Mutation review of a minibinder against a DUF2007 domain-containing protein

The target is a DUF2007 domain-containing protein from Bacteroidota, and the sequence used here may be just one domain of it.

Target sequence: MDSIVELYAGDLWECEILKTLLNDRDIDCFLRNDIRAAYGPLGSLAQSVRIMVRDTDLSTAQEVVTEFLENRKKP

The starting binder is a helical miniprotein of 88 residues: HKALKKALAALLRAAQKTDNFRSVLRIMRRFIRELKKSKSAEAREIVRNAEDFARYADRNPSSRPSFQRRLARAMKRFMRRVFEELLQ

In silico complex, binder last:
Amino acid sequence: MDSIVELYAGDLWECEILKTLLNDRDIDCFLRNDIRAAYGPLGSLAQSVRIMVRDTDLSTAQEVVTEFLENRKKP
Amino acid sequence: HKALKKALAALLRAAQKTDNFRSVLRIMRRFIRELKKSKSAEAREIVRNAEDFARYADRNPSSRPSFQRRLARAMKRFMRRVFEELLQ
């Protein structure tokens, strides 16, 4: 009874890095692409690429996201 | 249009032949240069994403070789995804 839930939303480049890290932990995931639509002058809704995971993997996947964000901040 | 896709495909094929981080990053920068030839709003958004990725990779928050290999693979997936999913 596994549900698919959203783990992260971000730019395409972030999500590609996260997908690699998740797969190294044997966590299945897939990306949902919301960025194909042209945006008007507000073009600000960002590249909302979303990473979807099984709900049973969410806790472990969240650890991977936390590590990624911490690694982005290091000098 | 078709010339841009042909150039991007050649760069993608070149990227697939290596796992060397610096080589893939160099190919990615050429990929970005080709994308900039397009003036569409979609292409500009893709260029912004690609430049952010290259900046992250250039800054390289870790000197660990395993992380660099992961970044190289992620750059290859990014370029493939741009080519196959977003430039149709």

The site is mostly helical. It includes the target helix bearing L12, W13, E16 and I17, along with the target's C-terminal stretch from F68 onward. The binder faces it with helices 3 and 4. All structures are computed, and each effect described rests on a prediction of the interface, with nothing measured. Each step mutates the template, meaning the best binder so far, and is compared with it.

Step 1. Y56->N replaces a helix 3 tyrosine that packs on target I17 and F68. The prediction for binding is essentially no change from the template. The asparagine lies against target W13 instead, and binder F78 loses its own contact with that tryptophan. The packing that Y56 supplies appears dispensable at this stage. The template keeps Y56.

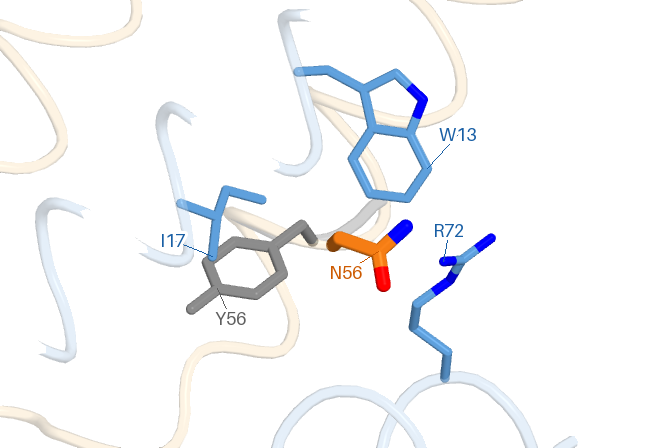
Y56->N near target W13, I17 and R72, with the old binder laid onto the new pose; in close-ups the old side chain is gray, the new one orange and target residues blue. Throughout, dashed lines are the polar contacts of just the one model drawn; the text goes by what most predictions agree on, which may be fewer bonds.

Step 2. E42->Q removes the charge from a helix 3 residue that has no steady contact with the target. Swapped into the template, it is not expected to alter binding appreciably. The glutamine finds no steady partner either, which probably explains why the charge matters so little. The mutation is not kept.

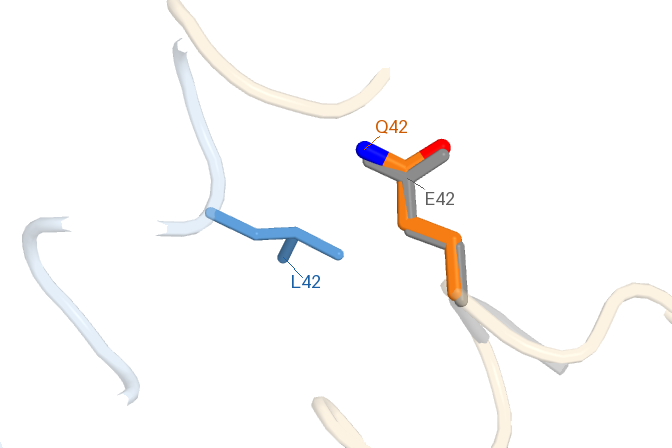
E42->Q near target L42, with the old binder laid onto the new pose.

Step 3. F53->W enlarges a helix 3 ring that packs on target W13 and I17. With this mutation, the binder is predicted to grip the target worse. The complex no longer has a reliable placement, so new contacts cannot be read from it. A plausible cause is that the double ring of tryptophan is too bulky for the space beside those target side chains. F53 stays.

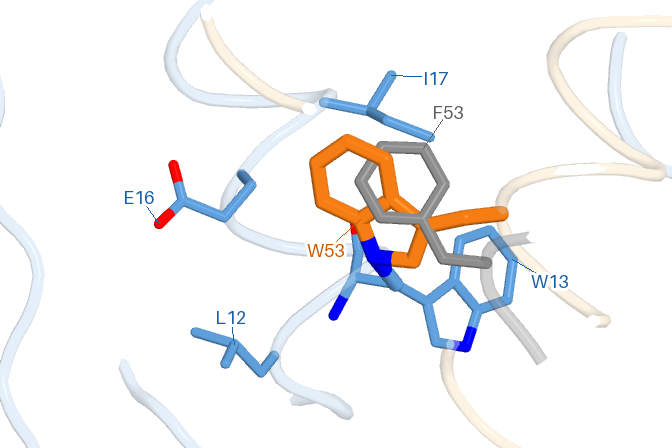
F53->W with target L12, W13, E16 and I17.

Step 4. R59->L and L86->Y are made together. R59, in helix 3, hydrogen bonds to the backbone of target R72 and K74, while L86, at the end of helix 4, has no steady contact. The variant's predicted engagement with the target remains about steady. L59 only grazes target P75, and Y86 hydrogen bonds to target N33 and packs on target L45. Binder R70 and R77 also settle against target D24 and E16, respectively. The gains may offset the lost bonds, or none may matter much. Neither mutation is kept.

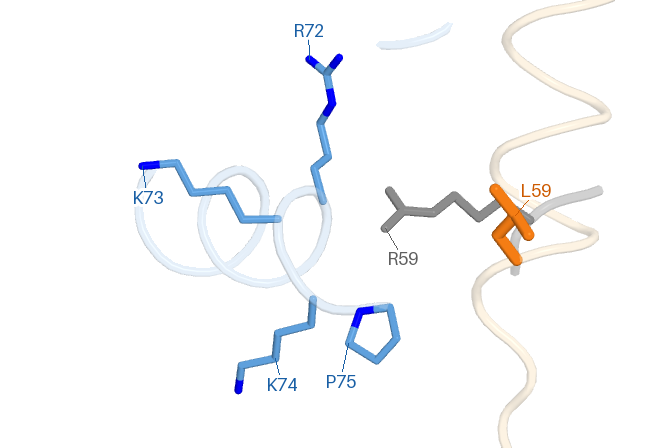
R59->L with target R72, K73, K74 and P75.

Step 5. R81->E reverses the charge of a helix 4 residue in light contact with target L12, E16, L31 and N33. For predicted binding, the mutation is roughly neutral. The glutamate forms a salt bridge with target R36. With an acid and a base both within reach on the target, this position can apparently accommodate either charge. The template keeps R81.

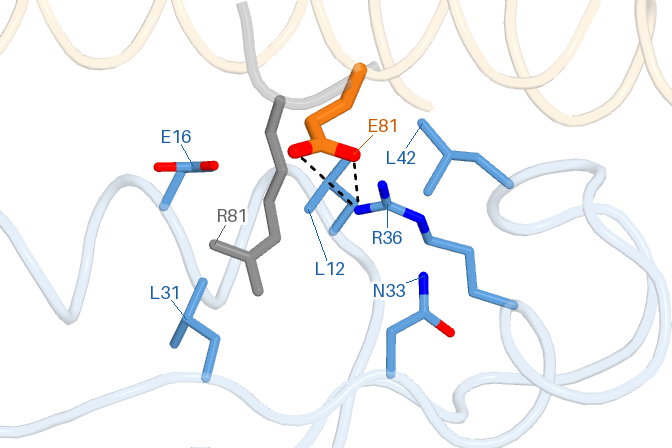
R81->E with target L12, E16, L31, N33, R36 and L42.

Step 6. D52->E lengthens a helix 3 acid that packs on target W13, and R59->N replaces the arginine bonded to the backbone of target R72 and K74. The computed result is about level with the template. E52 still packs on target W13, while N59 just brushes target P75. As in step 4, the arginine's hydrogen bonds go without a net penalty, which suggests that they contribute little. Both mutations are dropped.

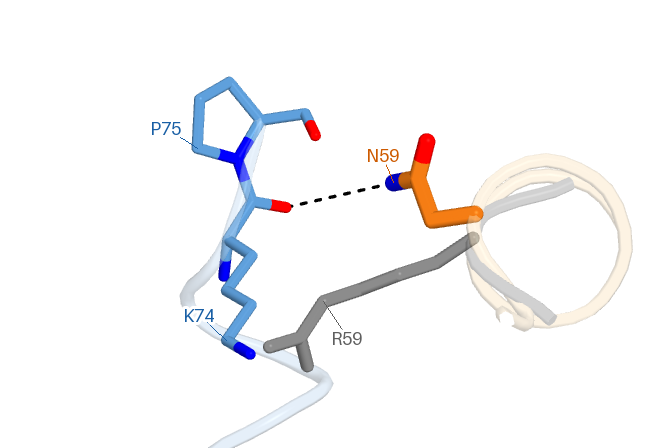
R59->N near target K74 and P75, with the old binder laid onto the new pose.

Step 7. N60->Q lengthens an amide in the loop between helices 3 and 4, where the asparagine has no steady target contact. In the template, this change is predicted to boost binding. Q60 makes only light contact with target N71, but helix 4 gains elsewhere: binder R70 packs on target D24, binder R73 forms a salt bridge with the same aspartate, and binder R77 packs on target E16. The benefit may therefore be indirect, with the loop letting helix 4 sit better. This variant becomes the template.

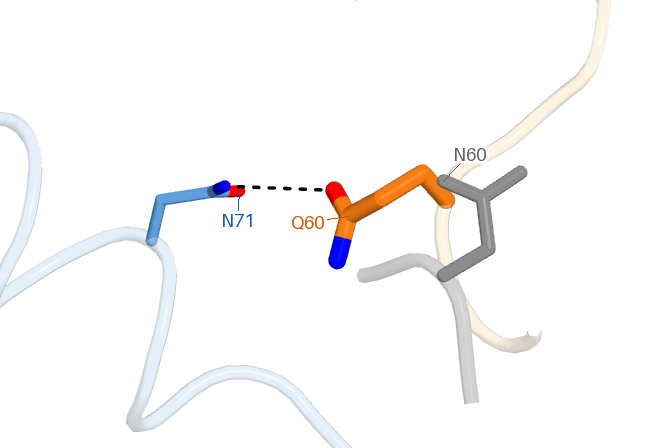
N60->Q with target N71.

Step 8. E85->Q neutralizes an acid near the end of helix 4 that grazes target I35. The modelled binder grips the target about as well as before. Q85 grazes target R36 instead, binder A74 gains packing on target E16, and binder L86 loses its packing on target I35. The side chain seems too peripheral for its charge to count. E85 stays.

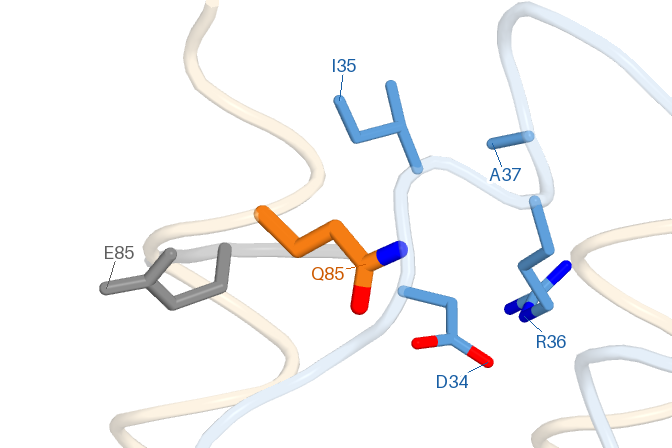
E85->Q with target D34, I35, R36 and A37.

Step 9. L71->Q puts a polar amide in place of a helix 4 leucine that packs on target I17. Predicted engagement with the target fades. The glutamine holds no steady contact, and binder F67, a turn away, comes off target L21. Target I17 and L21 offer an amide no side-chain hydrogen bonds, so this patch probably needs a nonpolar partner. L71 stays.

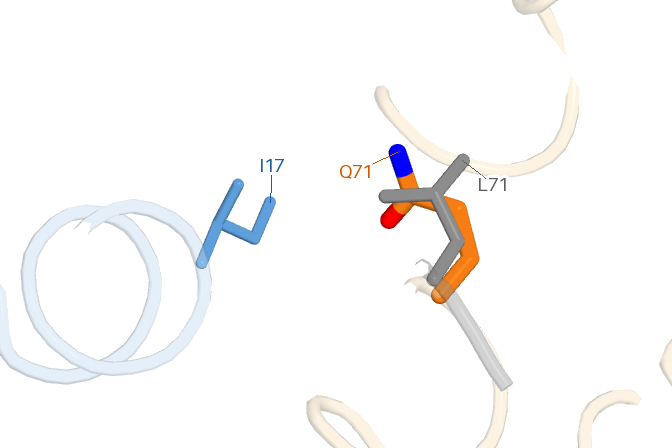
L71->Q with target I17.

Step 10. F53->Y adds a hydroxyl to the ring on target W13 and I17. It comes with R81->W, replacing an arginine that in this template packs on target L12 and forms a salt bridge with target E16. For predicted binding, the pair is highly detrimental, and the binder's position on the target becomes uncertain. Crowding at 53 would agree with step 3, but the bulky tryptophan at 81 could also be responsible. Neither mutation is kept.

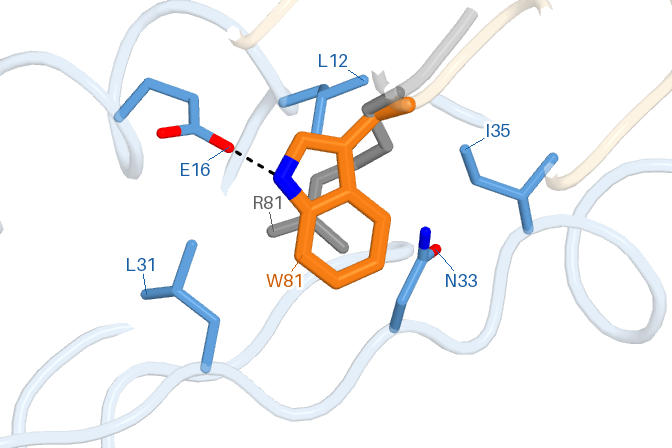
R81->W with target L12, E16, L31, N33 and I35.

Step 11. F78->L substitutes a smaller aliphatic side chain for the helix 4 ring that packs on target L12, W13 and E16. The prediction is a regression from the template, with no dependable pose to inspect. Leucine is still hydrophobic, so the likely loss is one of shape: it may not fill the space that the flat ring occupies. F78 stays.

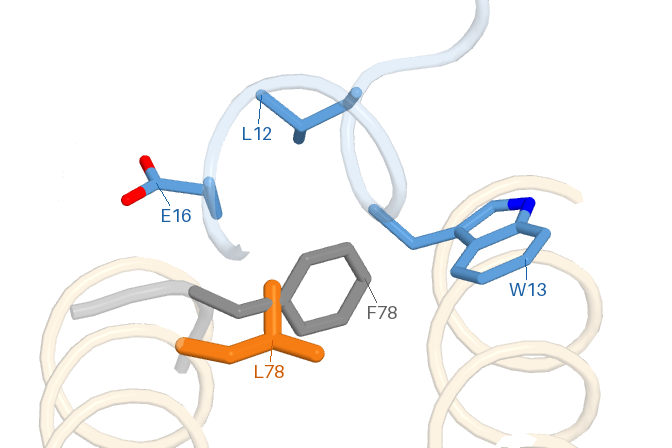
F78->L with target L12, W13 and E16.

Step 12. R70->E and R81->N replace helix 4 arginines. R70 packs on target T20 and D24 and pairs with the aspartate's charge, while R81 packs on target L12 and pairs with target E16. Together, the changes leave predicted binding much as it was. E70 only skims target T20, N81 only skims target L12, and the pose shifts. Binder Y56 now packs on target N71, and binder F67 on target I17. Binder N49 trades its hydrogen bond to the backbone of target W13 for another to the same residue. Binder D52 leaves that tryptophan but also escapes the like charge of target D11. The salt bridges seem replaceable, perhaps because the shift compensates. The template is unchanged.

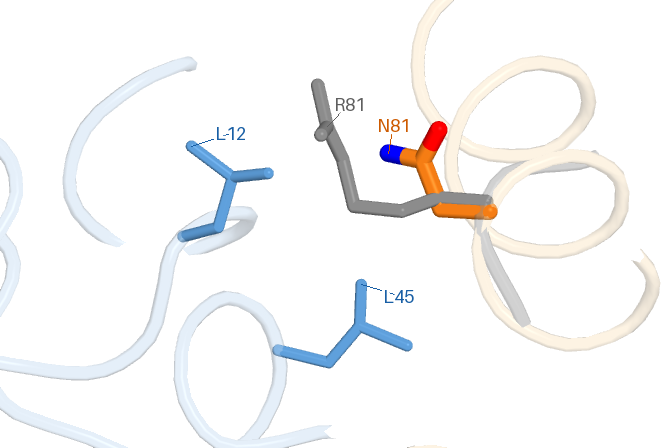
R81->N near target L12 and L45, with the old binder laid onto the new pose.

Step 13. F78->W enlarges the ring on target L12, W13 and E16, and E85->Q again neutralizes the acid that grazes target I35. With these mutations, the binder is predicted to grip the target far worse, and it has no trustworthy placement. E85->Q alone was neutral on this template, so the tryptophan is the likely cause. Taken with step 11, this suggests a space closely matched to phenylalanine. Both mutations are dropped.

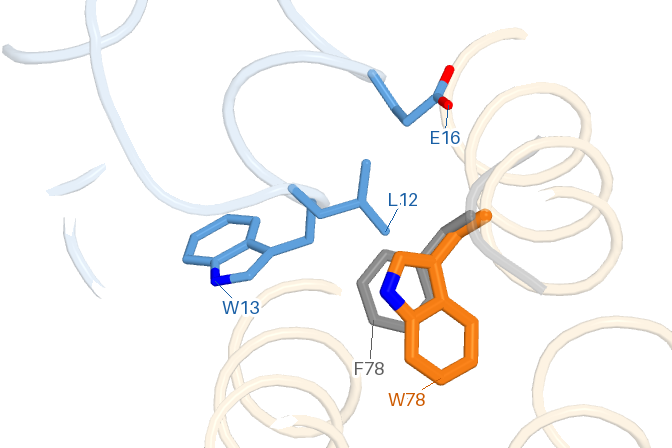
F78->W with target L12, W13 and E16.

Step 14. E45->D, F53->Y, R59->Q and F67->Y come together. In helix 3, E45 packs on target L45, F53 packs on target W13 and I17, and R59 bonds to the backbone of target R72. In helix 4, F67 packs on target L21. The variant's computed engagement with the target weakens. Both tyrosines keep the packing of the rings they replace, but D45 only grazes target G43 and S44, and Q59 has no steady contact. Binder R70 leaves target T20, and binder L86 moves from target I35 to target L42. F53->Y is shared with the loss in step 10, which makes it a suspect, though neither step isolates it. None of these mutations is kept.

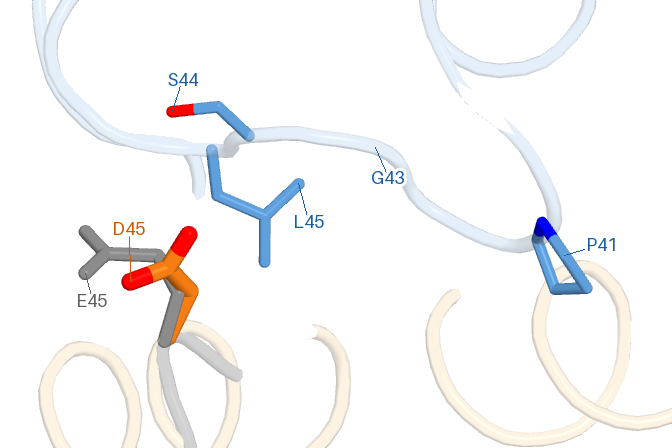
E45->D with target P41, G43, S44 and L45.

Step 15. F67->Y is made alone, adding a hydroxyl to the ring that packs on target L21. For predicted binding, it is highly beneficial. The tyrosine packs on target L21 just as phenylalanine did, so the contacts do not explain the gain. The result does suggest that the loss in step 14 came from the accompanying mutations, which masked a useful one. This variant becomes the template.

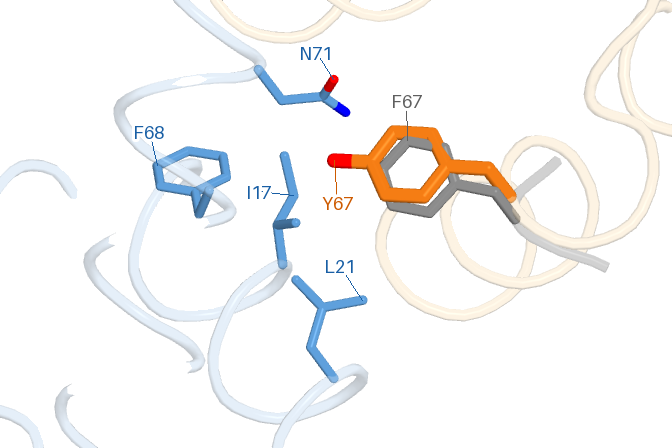
F67->Y with target I17, L21, F68 and N71.

Step 16. E42->L, D52->E, F53->M and R77->A are combined. In this template E42 brushes target Y39, D52 packs on target W13 close to the like charge of target D11, and F53 packs on target W13 and I17. R77, in helix 4, packs on target E16 and K19, with a salt bridge to that glutamate and a hydrogen bond to target T20. The prediction is an improvement on the template. L42 packs on target Y39, E52 keeps target W13 without the close like charge, and M53 keeps both of the phenylalanine's partners. A77 only grazes target E16, while binder Y56 and Q60 gain hydrogen bonds to target N71. Added nonpolar contact, eased repulsion and a flexible methionine could each help, but none can be credited alone. All four enter the template.

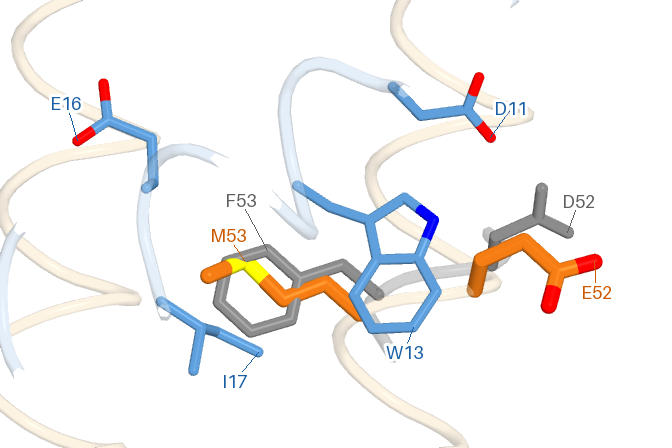
F53->M and D52->E with target D11, W13, E16 and I17.

Step 17. E45->Y replaces a glutamate that packs on target S44 and L45. R70->L replaces an arginine that packs on target L21 and D24 and forms a salt bridge with the aspartate. Swapped into the template, the pair boosts predicted binding. Y45 hydrogen bonds to the backbone of target L12 and packs on target I35. L70 packs on target T20, L21 and D24, and binder A74 gains packing on target T20. Binder R73 loses its salt bridge to target D24, and binder R81 its packing on target L12. Better packing plausibly outweighs the exposed ion pairs, for which water competes, though the shares of the two mutations are unknown. Both are kept.

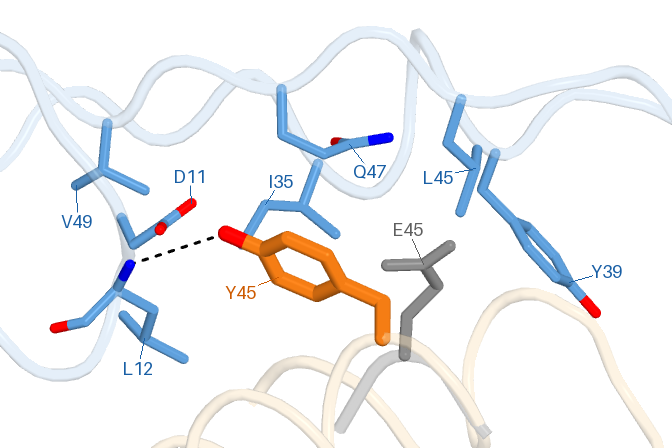
E45->Y with target D11, L12, I35, Y39, L45, Q47 and V49.

The step 17 variant is the best overall. It is predicted to bind far better than the starting design, with a confidently modelled interface, and it carries E42->L, E45->Y, D52->E, F53->M, N60->Q, F67->Y, R70->L and R77->A.

Final sequence: HKALKKALAALLRAAQKTDNFRSVLRIMRRFIRELKKSKSALARYIVRNAEEMARYADRQPSSRPSYQRLLARAMKAFMRRVFEELLQ

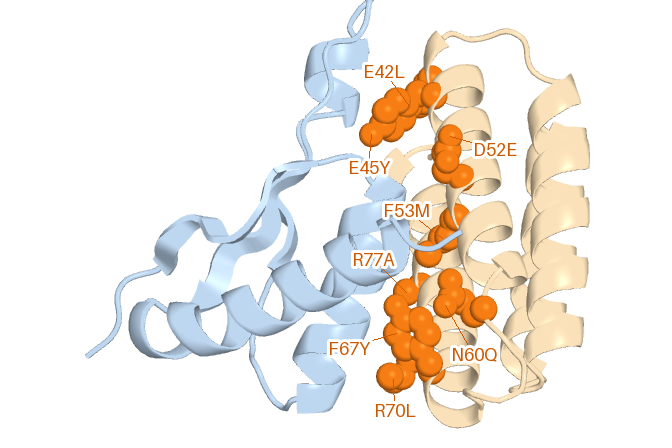
The whole final complex, with the target pale blue, the binder pale orange and the side chains that differ from the start as orange spheres.

The predictions favor a binder that covers target L12, W13, I17 and L21 with closely fitted, largely nonpolar side chains. On the binder, that means phenylalanine at 78, leucine at 71, and methionine or phenylalanine at 53. Tyrosine at 67, against target L21, and glutamine at 60, beside target N71, are the gains shown by single mutations. Around this core, the predictions favor binder L42 on target Y39, binder Y45 reaching target I35 and the L12 backbone, and binder L70 across target T20, L21 and D24. These arrived in combinations, as did binder E52, M53 and A77, so their individual worth is less certain.

The predictions argue against tryptophan at binder position 53, either leucine or tryptophan at 78, and a polar amide at 71. Tyrosine at 53 and tryptophan at 81 are also doubtful, though neither was tried alone. Charged contacts from binder positions 59, 70, 77 and 81 could be given up or exchanged in variants with no net predicted loss, so fit over the hydrophobic patch deserves priority over extra salt bridges.